Interviewer: What surface of the target does the binder cover?

Designer: The target is the FAD assembly factor SdhE from Alcanivoracaceae. The binder, a nanobody, covers parts of its helices, a connecting loop and the start of its C-terminal tail. Every structure and binding outcome here is computed, not measured.

Interviewer: These are the sequences, numbered sequentially along each chain rather than by an antibody scheme.

Target: MSLADLKRRYRWQCRRGASEVEVVLYGYLDHHFEQDSEANRALFPKLLECADVDMLEWFTARSEPQDLELRAYVRHILGLVSTPS

Starting nanobody: QVQLVESGGGSVQAGGSLRLSCVASGDISGSRIMGWFRQAPGKEREGVAALTRLFGNTYYADSVKGRFTVSLDNAKNTVYLQMNSLKPEDTALYYCAAGAGIIEEFLKNGPADYWGQGTQVTVSA

Co-folded model of the target and the binder:
């Protein structure tokens, strides 16, 4: 499956019930996903399976993932999307 | 190389106001939280106020709630601390800090990646 095909598939899955979650997911997917490492891109579907309430807390700095690999990935994503272009 | 440079400290009478500024230079892309700490002579450093860079979520120490306001000018990479209704107890060296993680834990334990040199605030009775 091409990166373009994956990106289209994942973009559909970024439609969530919380706007803060969508801002982060769309921001990363649309502007950073293709340029990221293969290892990081492979974590995106794992992130998409997380609950919206958990992601909302992570993306607003109220908690972090317990899984260390996911925690590092969330910190990475937030660093990318928090930087003004 | 990241540098945080504070300014705006000084002497003021109780009830007065000061605005501190902290300009960040270098690559702070890994720092999602910016905030202020203070240390009075003979006391441990304590967290004062912080905010997240992306959504502007704020967190304040109980001792300053309602009197201090933290804000960010993201275009200038500058965080501010507006200090109103100052008390002698607010006298301290104020540090700017930047880090990641959980905003409450950032202020409580201070796991910051970068620290400024500090600016002195002195509040006289």
């Amino acid at each position: 499956m091409s990166l373009a095909d994956l990106k289209r598939r994942y973009r559909w899955q970024c439609r969530r019930g919380a706007s803060e979650v969508e801002v982060v997911l769309y921001g990363y997917l649309d502007h950073h996903f293709e340029q990221d490492s293969e290892a990081n891109r492979a974590l995106f579907p794992k992130l998409l399976e997380c609950a919206d309430v958990d992601m909302l807390e992570w993306f607003t700095a109220r908690s972090e993932p317990q899984d260390l690999e996911l925690r590092a990935y969330v910190r990475h994503i937030l660093g990318l999307v928090s930087t003004p272009s | 190389q990241v540098q945080l440079v504070e300014s705006g400290g000084g002497s003021v009478q109780a009830g007065g106001s000061l605005r501190l500024s902290c300009v960040a230079s270098g690559d702070i892309s890994g720092s999602r939280i910016m905030g202020w700490f203070r240390q009075a002579p003979g006391k441990e450093r304590e967290g004062v106020a912080a905010l997240t860079r992306l959504f502007g979520n704020t967190y304040y120490a109980d001792s300053v709630k309602g009197r201090f306001t933290v804000s960010l000018d993201n275009a200038k990479n500058t965080v501010y601390l507006q200090m109103n209704s100052l008390k002698p107890e607010d006298t301290a060296l104020y540090y700017c800090a930047a880090g990641a993680g959980i905003i409450e834990e950032f202020l409580k334990n201070g796991p910051a990646d970068y620290w400024g040199q500090g600016t002195q605030v002195t509040v006289s009775a």

What does the substitution I102P do in the binder's CDR3?

Designer: It comes out far behind the starting design in the prediction. Ile102 lies along the target's loop at Arg62, Ser63 and Glu64, whereas the proline variant cannot be placed reliably. Proline shortens the side chain and restricts the backbone, either of which could spoil that fit.

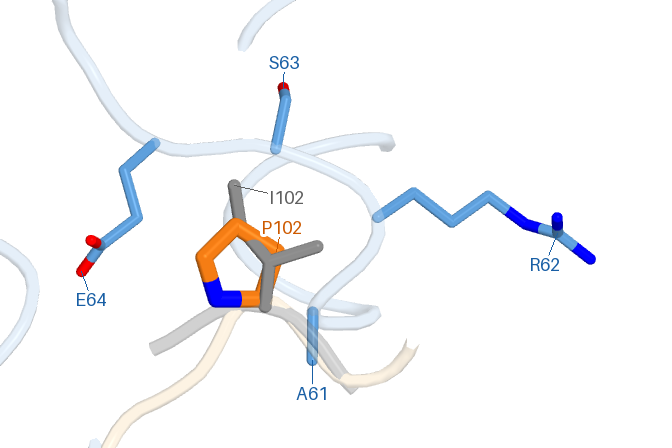
I102P beside target Ala61 to Glu64, with the old side chain gray, the new one orange and target residues blue. Here and below, any dashes link polar atoms that lie close in one sampled model; only those that persist from model to model count as bonds in the text.

Interviewer: What about F55W in CDR2 with I103Y in CDR3?

Designer: That pair also falls far behind, with no dependable binding arrangement. Originally, Phe55 rests against target Glu20, Val23, Val24 and Phe59, while Ile103 touches target Ala61 and shares a backbone hydrogen bond with it. Both replacements are bulkier, so crowding is plausible, but neither can be singled out.

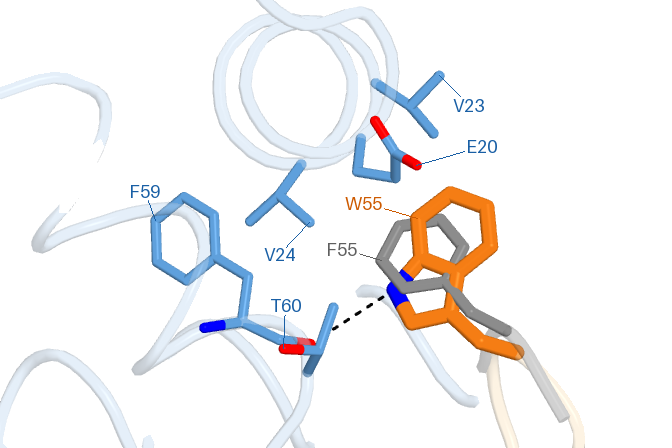
F55W with target Glu20, Val23, Val24, Phe59 and Thr60.

Interviewer: And L54Q in CDR2 with I102K?

Designer: The prediction puts it far behind. Leu54 normally meets target Val81 and Ser82. The variant replaces hydrophobic side chains with polar ones both there and beside the target's loop, which may remove useful packing, though its position is too uncertain to tell.

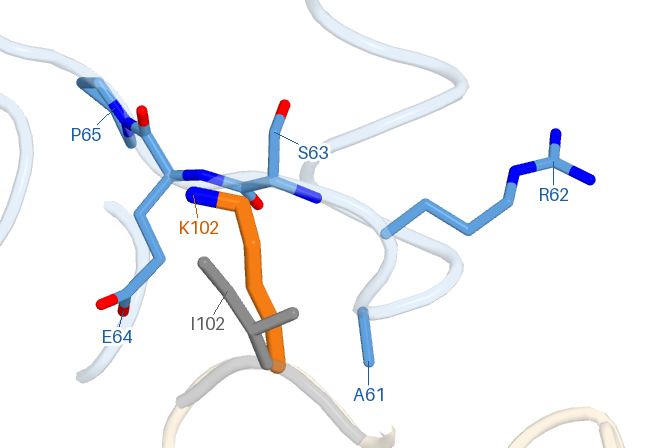
I102K near target Ala61 to Pro65, with the variant laid onto the earlier design's pose.

Interviewer: Suppose I102K is paired with L54Y?

Designer: Again it comes out far behind, without a trustworthy placement. Tyrosine offers target Val81 a broad ring in place of leucine's compact branch. The shared Lys102 is a suspect in both variants, but it is never tested alone.

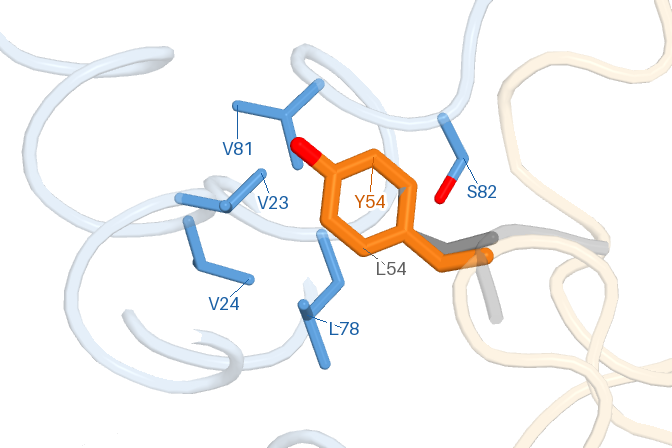
L54Y with target Val23, Val24, Leu78, Val81 and Ser82.

Interviewer: How does S29G in CDR1 fare with F55W?

Designer: It comes out behind in the prediction. Ser29 only grazes target Gly79 and Thr83, and the variant's contacts cannot be read with confidence. Tryptophan may be too large for Phe55's site, although glycine could also loosen CDR1.

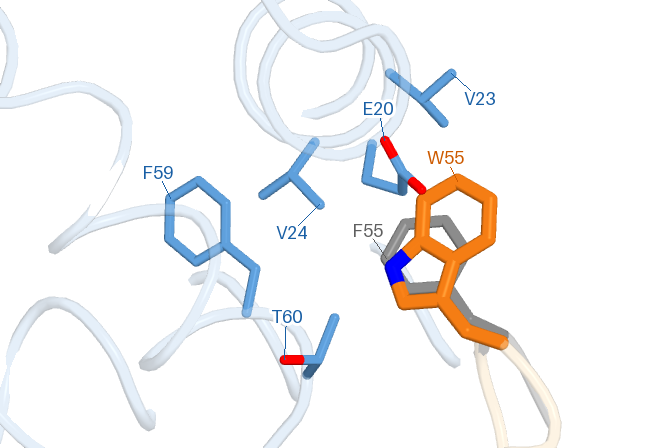
F55W against target Glu20, Val23, Val24, Phe59 and Thr60.

Interviewer: What happens with I103G alone?

Designer: The variant lands far behind, so the starting sequence remains the best design so far. No reliable arrangement emerges. Glycine could in principle keep the backbone hydrogen bond to target Ala61, but it removes the side chain and may leave CDR3 too flexible to present that bond.

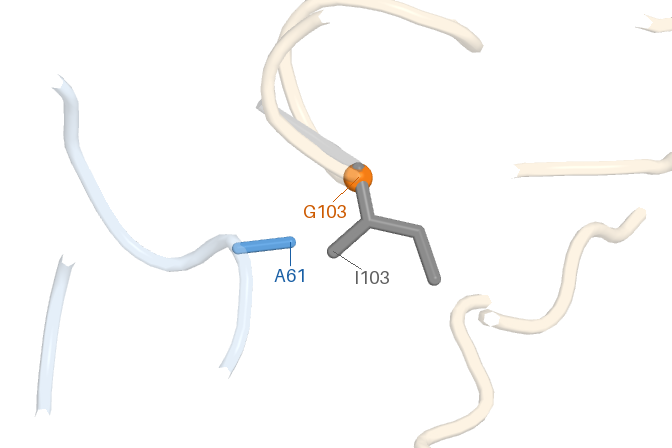
I103G beside target Ala61.

Interviewer: And R32P, in CDR1?

Designer: It comes out far ahead in the prediction and becomes the best design so far. Arg32 lay against target Arg75 and Leu78, hydrogen bonding to the Arg75 backbone. Pro32 keeps only the Leu78 contact, while binder Arg53 gains a hydrogen bond to the backbone of target Ser82. Removing a positive charge from beside Arg75 may be worth more than the bond lost.

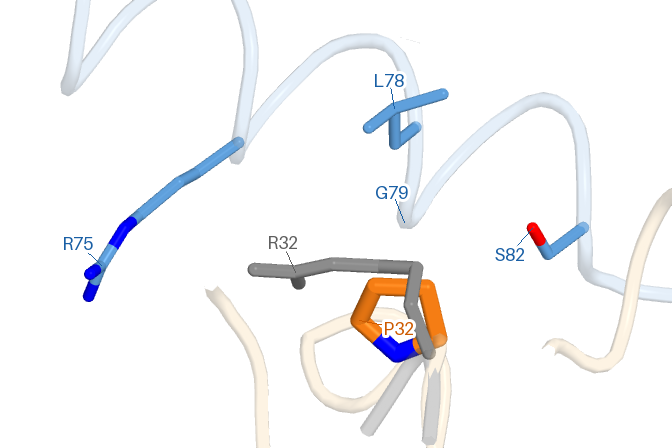
R32P with target Arg75, Leu78, Gly79 and Ser82.

Interviewer: With Pro32 carried forward, what does I103R do?

Designer: It drops far behind. Arg103 keeps the backbone bond to target Ala61 and adds a hydrogen bond to the backbone of target Thr60. However, it brings positive charge close to target Arg62, and that repulsion may outweigh the new bond.

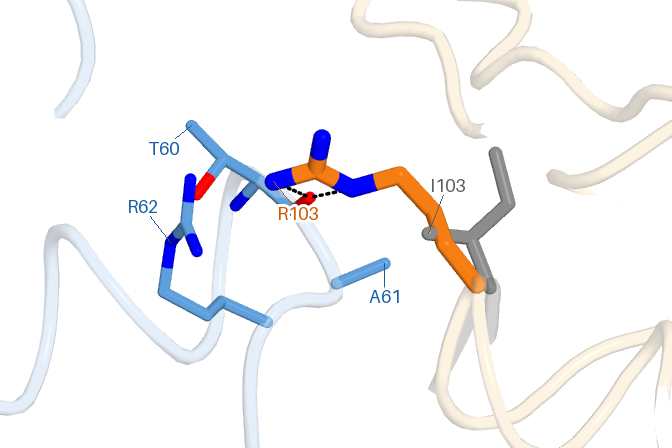
I103R with target Thr60, Ala61 and Arg62.

Interviewer: What about G30S in CDR1 and N57D in CDR2?

Designer: The prediction is about level, so neither is kept. Ser30 brushes target Gly79, where glycine had no consistent contact. Asp57 skims target Thr60 just as asparagine did. Such light contacts probably give these small changes little to act on.

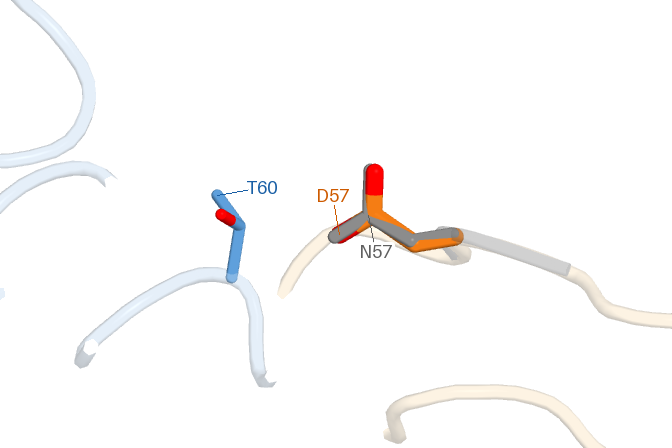
N57D beside target Thr60.

Interviewer: And I28T in CDR1 with A100S in CDR3?

Designer: Together they come out ahead in the prediction, and both enter the best design so far. Thr28 lightly meets target Thr83 and Pro84, where isoleucine had no lasting contact. Ser100, like alanine, only grazes target Arg75. Meanwhile, target Ser82 loses its hydrogen bond from binder Arg53 and its contact with Leu54. Polar side chains may suit these margins, but the contacts don't explain the gain or assign it to either substitution.

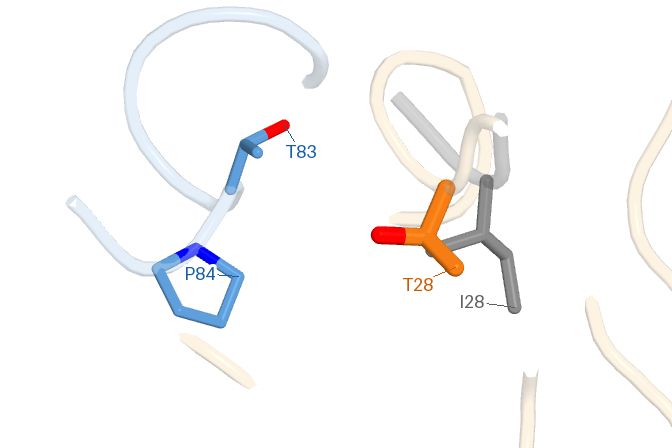
I28T near target Thr83 and Pro84.

Interviewer: How does P32N compare on that background?

Designer: It comes out roughly even, and proline stays. Asn32 still rests on target Leu78. Binder Leu54 replaces Arg53 against target Ser82, and Ser100 settles closer against target Arg75. Proline's ring therefore seems unnecessary, which fits the idea that its advantage lay in removing arginine.

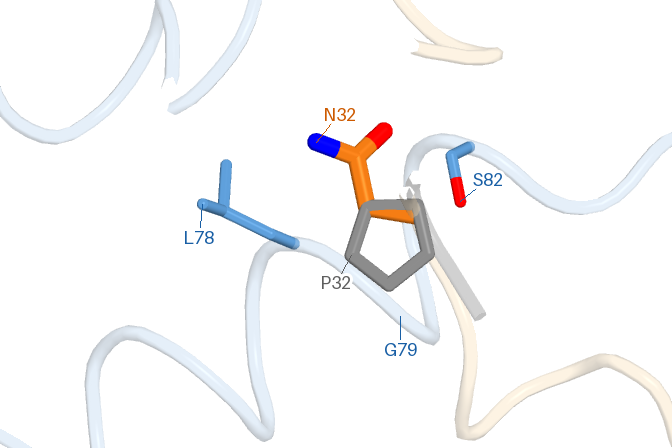
P32N with target Leu78, Gly79 and Ser82.

Interviewer: What does I103V do?

Designer: It finishes far behind in the prediction. Valine is just one carbon smaller and retains the backbone bond to target Ala61. Binder Arg53 loses contact with target Ser82, but so it did in the neutral P32N variant. The contacts leave this large drop unexplained; isoleucine's exact shape may help support CDR3.

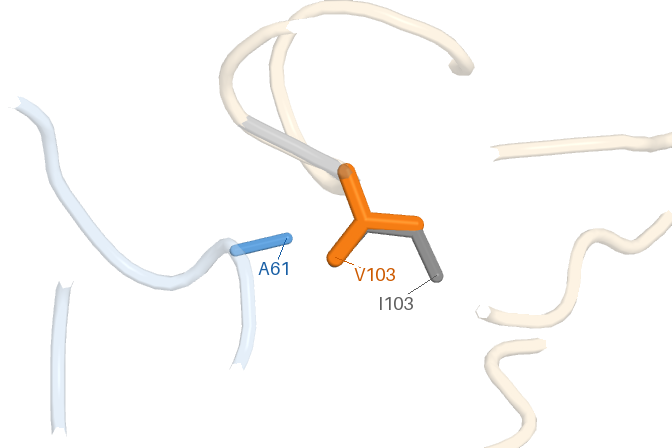
I103V beside target Ala61.

Interviewer: And I102F next door?

Designer: That comes out far behind too. Phe102 keeps isoleucine's contacts with target Arg62, Ser63 and Glu64, and adds Ala61. Yet binder Glu105 now sits near target Glu64, bringing negative charges together, and Arg53 leaves target Ser82. The ring may shift CDR3 unfavorably even while touching more of the target.

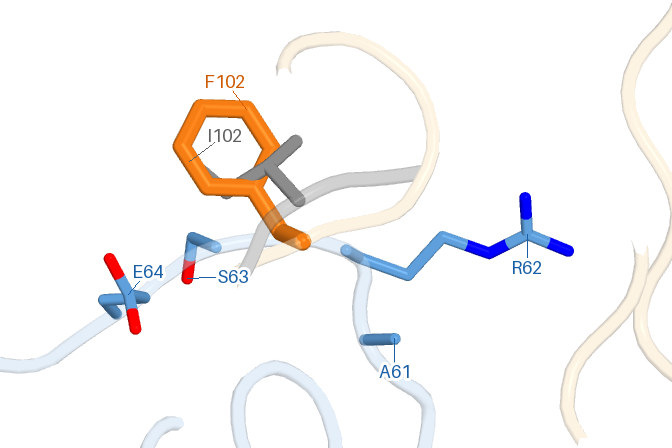
I102F with target Ala61, Arg62, Ser63 and Glu64.

Interviewer: What about G101Q, also in CDR3?

Designer: The prediction places it far behind. Gly101 lies in light contact with target Ala61, Glu64 and Arg75. Glutamine keeps only the touch on Arg75, and binder Arg53 again loses target Ser82. Glycine may allow a close approach or a backbone bend that glutamine cannot.

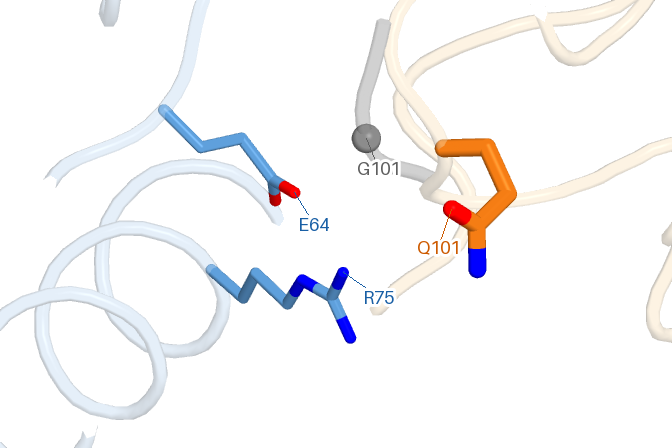
G101Q with target Glu64 and Arg75.

Interviewer: Back in CDR2, what does F55Q do?

Designer: This variant trails far behind. In the best design so far, Phe55 covers target Glu20, Val23, Val24 and Thr60. Gln55 retains only Glu20, hydrogen bonding to its backbone. Binder Leu54 picks up Val23 and Asn57 closes on Thr60, but these gains apparently cannot replace an aromatic ring over the hydrophobic valines.

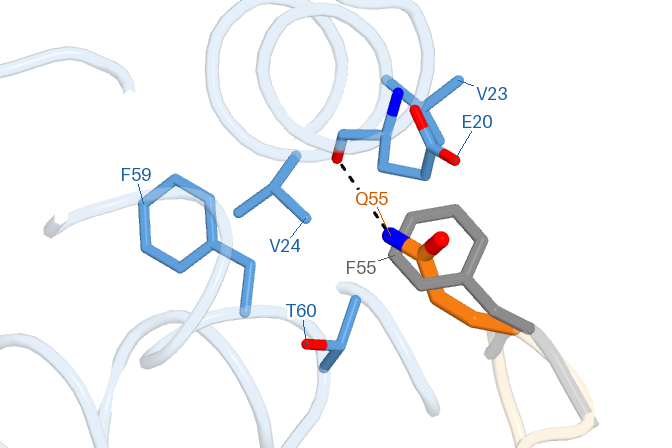
F55Q with target Glu20, Val23, Val24, Phe59 and Thr60.

Interviewer: And P32Y in CDR1?

Designer: Tyrosine comes out ahead in the prediction, giving a new best design so far. Where proline reached only target Leu78, Tyr32 lies against both Leu78 and Arg75, although binder Phe55 loses contact with target Thr60. An uncharged ring can plausibly recover the reach of the original arginine without its repulsion.

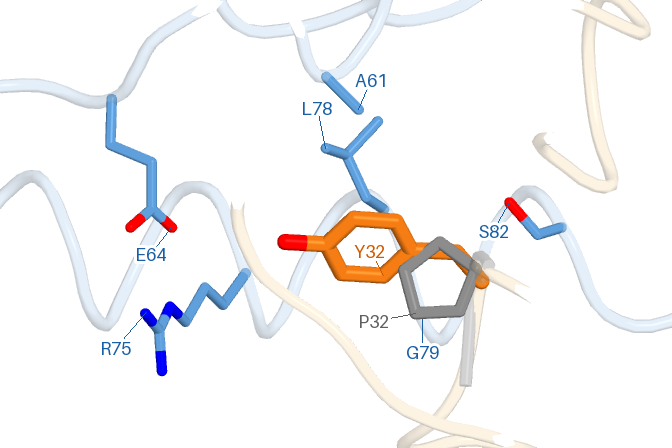
P32Y among target residues including Arg75, Leu78, Gly79 and Ser82.

Interviewer: From there, what about Y32N with S100R?

Designer: The pair comes out behind, so Tyr32 and Ser100 stay. Asn32 keeps target Leu78 but gives up Arg75, while Arg100 puts positive charge near that same arginine, which serine only brushed. Asparagine earlier merely matched proline, so losing the ring probably costs something, and repulsion may add to it.

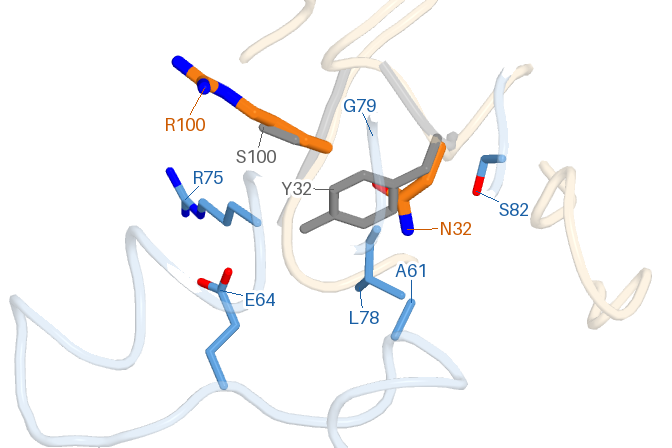
Y32N and S100R among target residues including Glu64, Arg75 and Leu78.

Interviewer: Which design is best overall?

Designer: The one carrying I28T, R32Y and A100S. It comes out far ahead of the start in the prediction, with a confidently modelled interface.

Final nanobody: QVQLVESGGGSVQAGGSLRLSCVASGDTSGSYIMGWFRQAPGKEREGVAALTRLFGNTYYADSVKGRFTVSLDNAKNTVYLQMNSLKPEDTALYYCAAGSGIIEEFLKNGPADYWGQGTQVTVSA

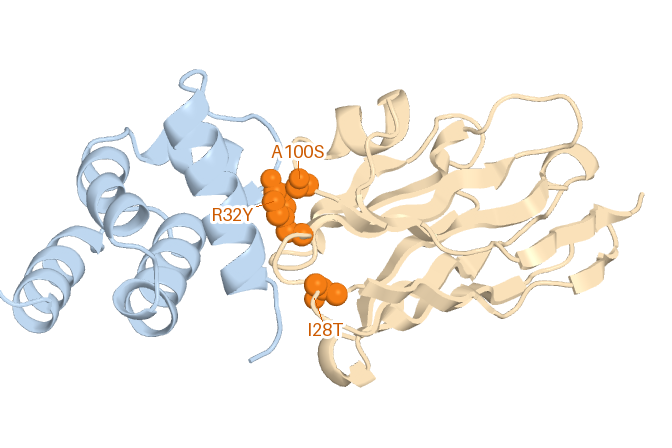
The final complex, with the target pale blue, the binder pale orange and side chains that differ from the start as orange spheres.

Interviewer: So what does this target want from a binder?

Designer: In CDR1, the predictions favor an uncharged residue at position 32, with tyrosine across target Arg75 and Leu78 the best of those tried. In CDR2, they favor Phe55 over target Glu20, Val23 and Val24. Leu54 meets target Val81 and Asn57 meets Thr60, though neither is changed alone.

In CDR3, they favor Gly101, Ile102 along target Arg62 to Glu64, and Ile103 against target Ala61 with its backbone hydrogen bond. Thr28 and Ser100 help as a pair at the margins.

They disfavor positive charge near target Arg62 or Arg75, a polar replacement for Phe55, and reshaping positions 101 to 103, even conservatively. An extra hydrogen bond is not expected to repay lost hydrophobic packing or like charges brought together.